# Side-chain swaps in a minibinder against a bacterial target

The target was the fusion product of 3-hydroxyacyl-CoA dehydrogenase protein from Pseudomonadota, possibly a single domain of it.

Target sequence: MSDLESRFQEAVEKVRSAPEDGGFKPSNEYKLKMYALYRQAVDGDVQGKKPGMLNPIARYKWQAWADMKGKSSEDAMQAYVAEVEKVEAEYG

Starting minibinder sequence: SEFEKFLKYVEEKKGIPSEELIENMIEFIEWGGEKDLIYDLVKAHAEEVFEERGLDINSEEFKNLVERYTKLFAMLYDYAKEELKKRLQ

Here is the predicted structure of the unmutated complex.
């Protein structure tokens, strides 16, 4: 596992394990960005058909991921790690 | 009722159980989605479908479809909001 991949997986775990009653209160925009960066890093460019009104949140998530189209896995991992490090510097 | 027919249609034709459809709307509400956004979301989705099929978004057919589905999704929103209230008690 590369150094970047290791840092990425560590950052992902920090996001997954973050307590809800901590000092950081993520906005919906932040949540969508982190979802999109994760999917772009792991799965590449957006896949499947854009969801419709039957699942509005899935539709927003799909669009956030679609907006990442063309970003390399490495760039997406770096961006994800940078966002986590930024949050840690302010709240950590 | 028309709402019950809608739920049955979605389950039978789209393969989405009514429980899942309700949960999806509850998630929208929990994210801060408001009822007055329903029209905009329905219209945006209908525009995508009509454009994909080469159909006229200025037609009476488009207007009637948007109006009908806005009512149905608004009813789903109301139902989901009531279910969410029960869970918070």
């Amino acid at each position: 596992m590369s150094d970047l991949e290791s840092r990425f997986q560590e950052a992902v775990e920090k996001v997954r394990s973050a307590p809800e009653d901590g000092g950081f209160k993520p906005s919906n925009e932040y949540k969508l960005k982190m979802y999109a960066l994760y999917r772009q890093a792991v799965d590449g460019d957006v896949q499947g058909k854009k969801p419709g009104m039957l699942n509005p949140i899935a539709r927003y998530k799909w669009q956030a991921w679609a907006d990442m189209k063309g970003k390399s896995s490495e760039d997406a991992m770096q961006a994800y790690v940078a966002e986590v490090e930024k949050v840690e510097a302010e709240y950590g | 009722s028309e709402f019950e027919k809608f739920l049955k249609y979605v389950e039978e034709k789209k393969g989405i159980p009514s429980e899942e459809l309700i949960e999806n709307m509850i998630e929208f509400i929990e994210w801060g989605g408001e009822k007055d956004l329903i029209y905009d979301l329905v219209k945006a989705h209908a525009e995508e479908v009509f454009e994909e099929r080469g159909l006229d978004i200025n037609s009476e057919e488009f207007k009637n479809l948007v109006e009908r589905y806005t009512k149905l999704f608004a009813m789903l929103y109301d139902y989901a909001k009531e279910e969410l209230k029960k869970r918070l008690q």

All structures and binding effects described here were computed, and none was measured.

## 1. Trp31→Glu

In the binder's second helix, Trp31 lay against the target's Asn28, Leu32 and Ile57 and made a backbone hydrogen bond to that asparagine. Swapping it for glutamate reduced predicted binding.

The binder shifted, and Glu31 formed a backbone hydrogen bond to target Lys31 and a salt bridge with target Lys61. Other contacts appeared too, but binder Leu21 and Asn24 lost their hold on target Leu54. The new polar contacts apparently could not replace the lost packing. The starting design was kept.

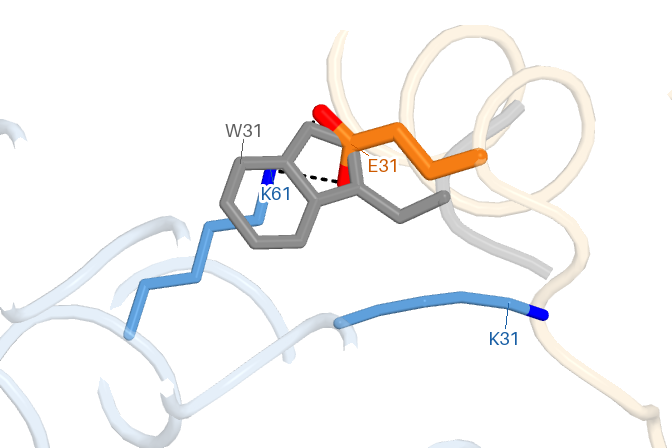
Trp31→Glu near target Lys31 and Lys61, with the old binder laid onto the new pose (old side chain gray, new one orange, target residues blue). The close-ups each come from a single predicted structure, whose polar contacts are dashed; a bond that most other predictions lack is treated as absent in the text.

## 2. Phe73→Leu

Phe73, in the binder's fourth helix, touched target Met53 and Leu54. With leucine in its place, the predicted effect was positive.

Leu73 touched only Met53, and binder Lys14 also lost contact with target Leu54. In exchange, binder His45 hydrogen-bonded to the Met53 backbone, binder Tyr69 reached the same methionine, and binder Leu41 met target Pro56. A smaller hydrophobic side chain may have let its neighbors settle closer. This mutant became the best design so far and the basis for the next swap.

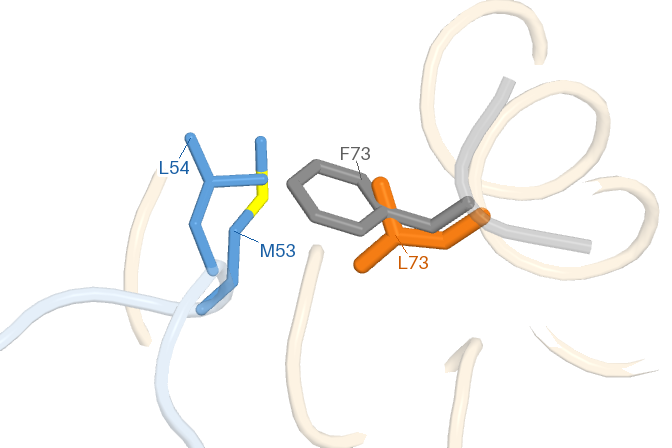
Phe73→Leu beside target Met53 and Leu54.

## 3. Glu48→Trp

From the binder's third helix, Glu48 rested against target Lys50 and formed salt bridges with it and target Arg59. Tryptophan here greatly reduced predicted binding, and the mutant could not be placed reliably on the target. A bulky, neutral ring probably made a poor partner for two positive charges. Glu48 stayed.

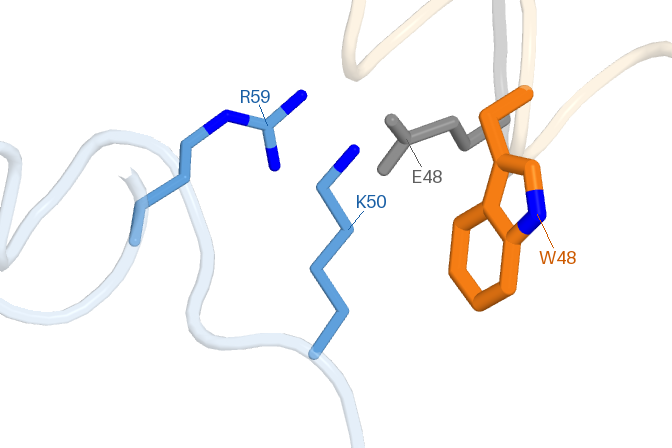
Glu48→Trp laid onto the earlier pose, with target Lys50 and Arg59.

## 4. Ile16→Gly

Binder Ile16 reached from a loop to target Leu54. The swap to glycine had a strongly negative predicted effect, leaving the bound arrangement uncertain. Removing the side chain likely took hydrophobic cover from Leu54 and may also have loosened the loop. Isoleucine was retained.

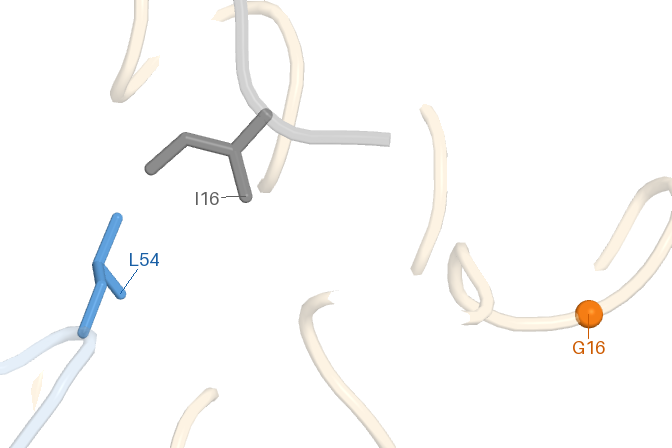
Ile16→Gly superimposed on the earlier pose, beside target Leu54.

## 5. Leu73→Tyr

The binder's Leu73, in contact with target Met53, was changed to tyrosine. Predicted binding was sharply reduced, and no dependable complex emerged. Since phenylalanine had been accommodated here, the trouble may have been a polar hydroxyl added to a ring that was already large for this hydrophobic spot. Leucine stayed.

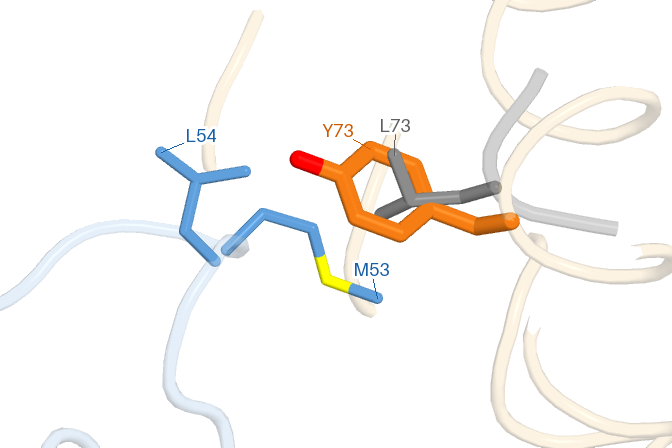
Leu73→Tyr with target Met53 and Leu54.

## 6. Phe28→Arg

Phe28, in the binder's second helix, sat against target Pro56 and Tyr60. Arginine had a large negative predicted effect, with no clear binding position. Aromatic rings pack well against proline and tyrosine, and a flexible, charged side chain presumably could not reproduce that fit. The swap was dropped.

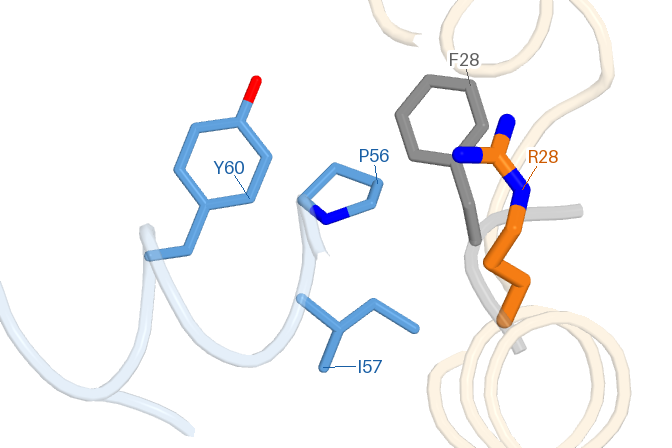
Phe28→Arg near target Pro56, Ile57 and Tyr60.

## 7. Val66→Ile

Val66, in the binder's fourth helix, made no consistent contact with the target. Enlarging it to isoleucine reduced predicted binding. Ile66 made no consistent contact either, so the interface contacts did not explain the result. Valine was kept.

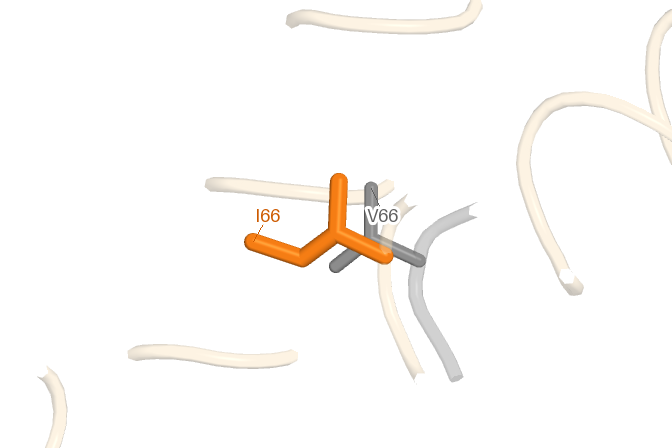
Val66→Ile, with no target residue near enough to be drawn.

## 8. Tyr69→Thr

Further along that helix, binder Tyr69 leaned on target Met53. The predicted effect of threonine was negative. Thr69 still touched Met53, but a short, polar side chain may have covered it less fully than the broad ring had. Tyrosine remained.

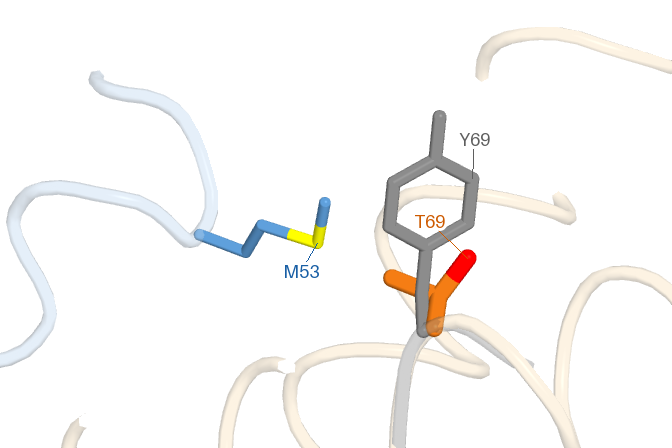
Tyr69→Thr beside target Met53, with the old binder laid onto the new pose.

## 9. Val10→Ile

In the binder's first helix, Val10 touched target Leu54. When it became isoleucine, predicted binding was reduced. The contact with Leu54 persisted, leaving no evident cause, although the extra carbon might have crowded the site. The best design so far kept its valine.

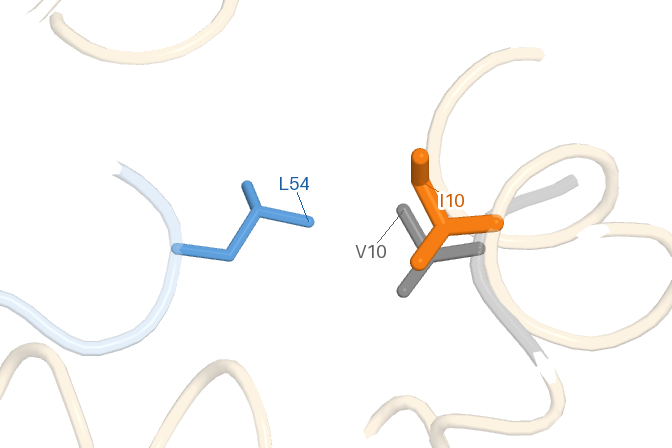
Val10→Ile next to target Leu54.

## 10. Phe28→Gln

This mutant put glutamine in place of binder Phe28, the ring against target Pro56 and Tyr60. Predicted binding was greatly reduced, and the binder's placement became unreliable. Glutamine is neutral, which suggested that arginine's charge had not been the whole problem: both swaps removed a flat, hydrophobic surface. Phe28 stayed.

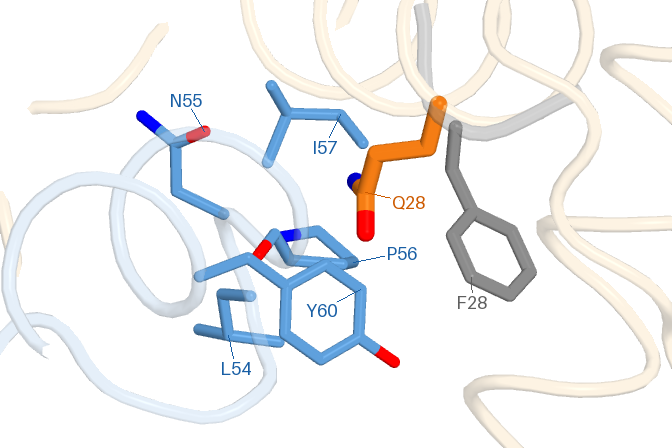
Phe28→Gln laid onto the earlier pose, with target Leu54, Asn55, Pro56, Ile57 and Tyr60.

## 11. Val42→Lys

Val42, in the binder's third helix, was among the residues surrounding target Met53. For lysine, the predicted effect was strongly negative, and no trustworthy bound structure was obtained. A long, charged side chain probably fitted poorly where a compact, nonpolar one had met the methionine. The mutant was set aside.

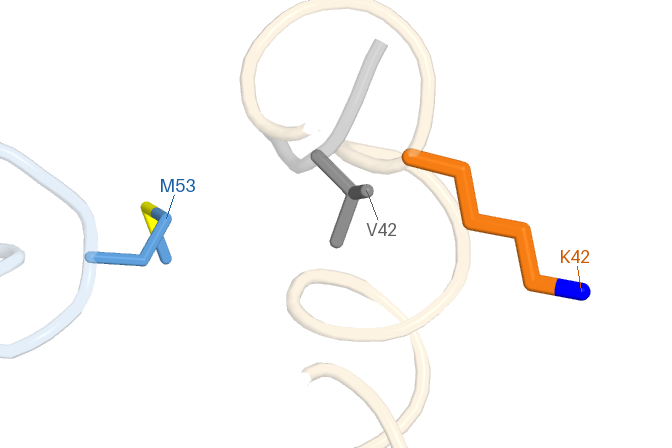
Val42→Lys beside target Met53.

## 12. Phe28→Ser

Serine replaced binder Phe28 at its contact with target Pro56 and Tyr60. This reduced predicted binding by a wide margin.

Ser28 touched target Ile57 instead. Binder Asn24 and Trp31 lost their hydrogen bonds to target Leu54 and Asn28, respectively, and binder Glu48 no longer packed against target Lys50. The ring thus seemed to steady contacts well beyond its own, and it was retained.

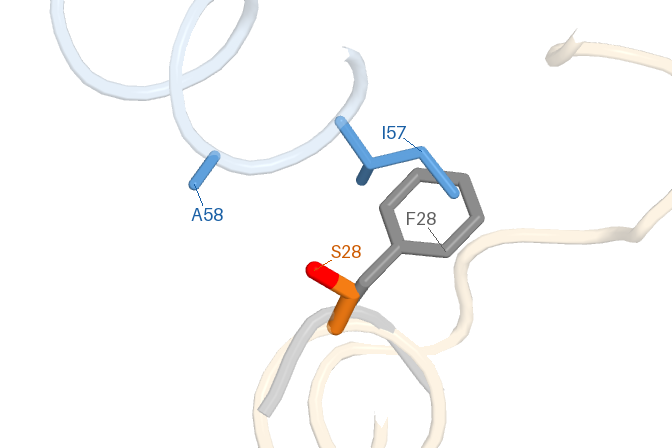
Phe28→Ser near target Ile57 and Ala58, with the old binder laid onto the new pose.

## 13. Glu27→Trp

Glu27, in the binder's second helix, lay alongside target Ile57. Tryptophan produced a large negative predicted effect, and the complex could not be modelled with confidence. Although a hydrophobic ring can suit isoleucine, there may have been no room for one this big. Glutamate was kept.

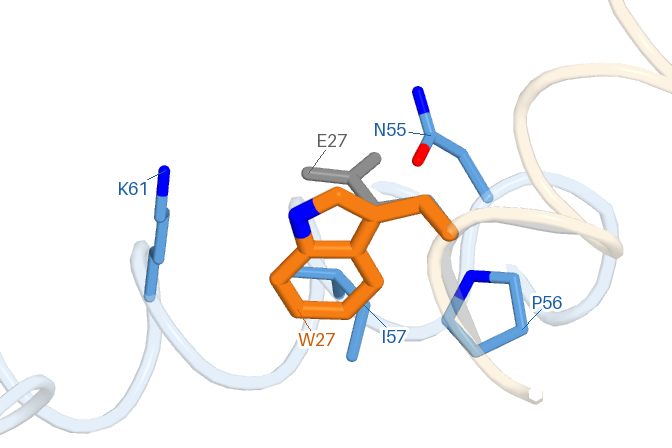
Glu27→Trp superimposed on the earlier pose, with target Asn55, Pro56, Ile57 and Lys61.

## 14. Trp31→Met

In the best design so far, binder Trp31 spanned target Asn28, Lys31, Leu32, Ile57 and Lys61. Predicted binding was reduced when methionine replaced it.

Met31 kept the backbone hydrogen bond to target Asn28 and still touched that residue and Ile57, but missed Leu32 and both lysines. A slender chain apparently could not cover as much as the double ring, so tryptophan stayed.

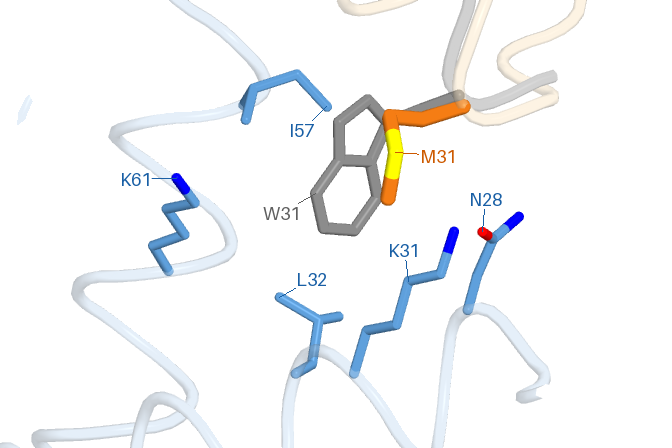
Trp31→Met among target Asn28, Lys31, Leu32, Ile57 and Lys61.

## 15. Trp31→Thr

Binder Trp31, spread over that same target patch, was next swapped for threonine. The predicted effect was severely negative, with no well-defined binding arrangement. Short and branched, threonine probably lacked even the partial reach of methionine or glutamate. The swap was not carried forward.

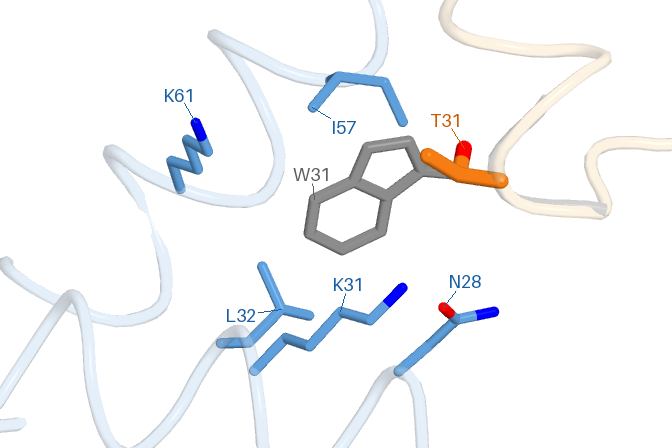
Trp31→Thr laid onto the earlier pose, with target Asn28, Lys31, Leu32, Ile57 and Lys61.

## 16. Gly33→Met

Gly33, in the loop after the binder's second helix, had no lasting contact with the target. Methionine there greatly improved predicted binding.

Met33 settled against target Ile57 and Tyr60. Its flexible, nonpolar side chain likely filled unused space, extending the hydrophobic surface formed by binder Phe28 and Trp31. This mutant, which also carried Leu73, became the best design so far.

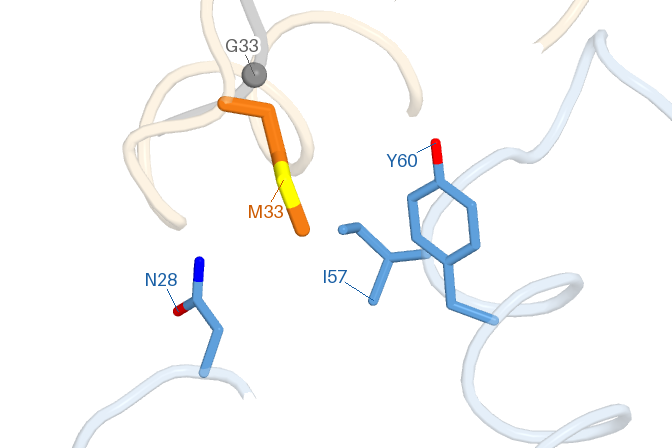
Gly33→Met near target Asn28, Ile57 and Tyr60.

## 17. Val42→Ala

Binder Val42, still touching target Met53, was shortened to alanine. Predicted binding was much reduced.

Ala42 made no consistent target contact. Binder His45 lost both its contact with target Gly52 and its hydrogen bond to the Met53 backbone, while binder Glu48 stopped packing against target Lys50. Valine's bulk may have helped seat the whole third helix, and it was kept.

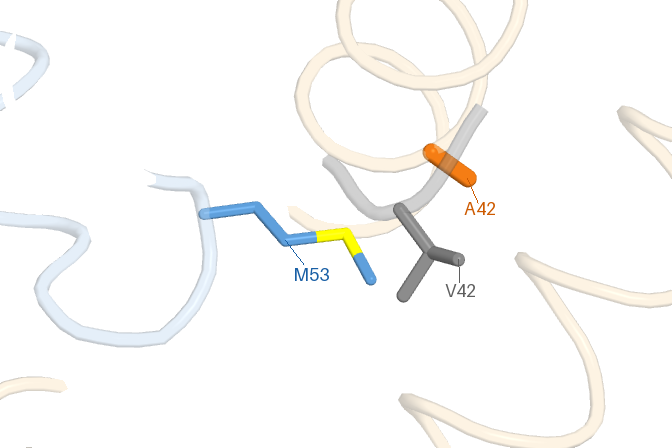
Val42→Ala next to target Met53.

## 18. Phe28→Leu

Leucine took the place of binder Phe28, the partner of target Pro56 and Tyr60. The predicted effect was strongly negative, and the mutant found no reliable position on the target. Hydrophobicity alone therefore seemed insufficient, pointing to a need for the ring's size and flat shape. Phenylalanine stayed.

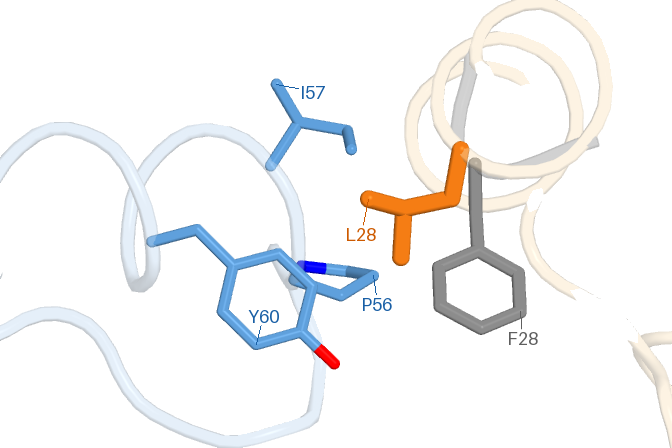
Phe28→Leu laid onto the earlier pose, with target Pro56, Ile57 and Tyr60.

## What this target wants from a binder

The best design overall carried Phe73→Leu and Gly33→Met, and its predicted binding was greatly improved over the start, with a confidently modelled interface.

Final sequence: SEFEKFLKYVEEKKGIPSEELIENMIEFIEWGMEKDLIYDLVKAHAEEVFEERGLDINSEEFKNLVERYTKLLAMLYDYAKEELKKRLQ

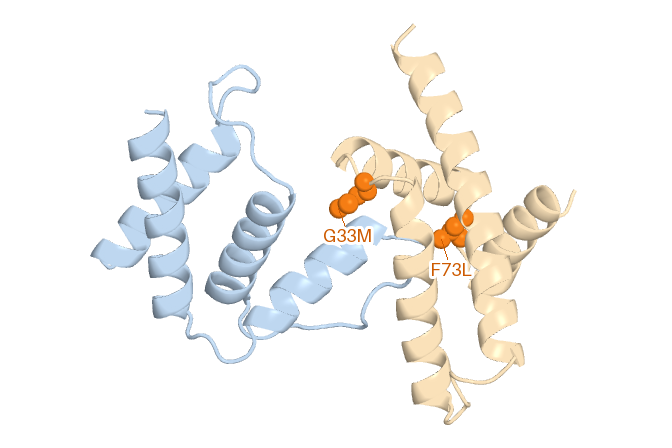
The final complex, with the target pale blue, the binder pale orange and the side chains from Phe73→Leu and Gly33→Met as orange spheres.

The predictions favored closely fitted hydrophobic cover for Met53 and Leu54 in the target's loop. Binder Val10, Ile16 and Leu21 met the leucine, while binder Leu41, Val42, His45, Tyr69 and Leu73 surrounded the methionine. Binder Asn24 and His45 added hydrogen bonds to the loop's backbone.

Over target Pro56, Ile57 and Tyr60, the predictions favored a binder with an aromatic ring at position 28, a broad tryptophan at 31 and a flexible, nonpolar methionine at 33. Opposite target Lys50 and Arg59, they favored keeping the acidic binder Glu48.

The swaps to avoid, by these predictions, were those that removed the rings at binder positions 28, 31 and 69, trimmed 16 or 42, put a charge at 42, or added bulk at 10, 27, 48, 66 or 73. The large predicted gain came from leaving established contacts in place and adding a hydrophobic side chain beside them.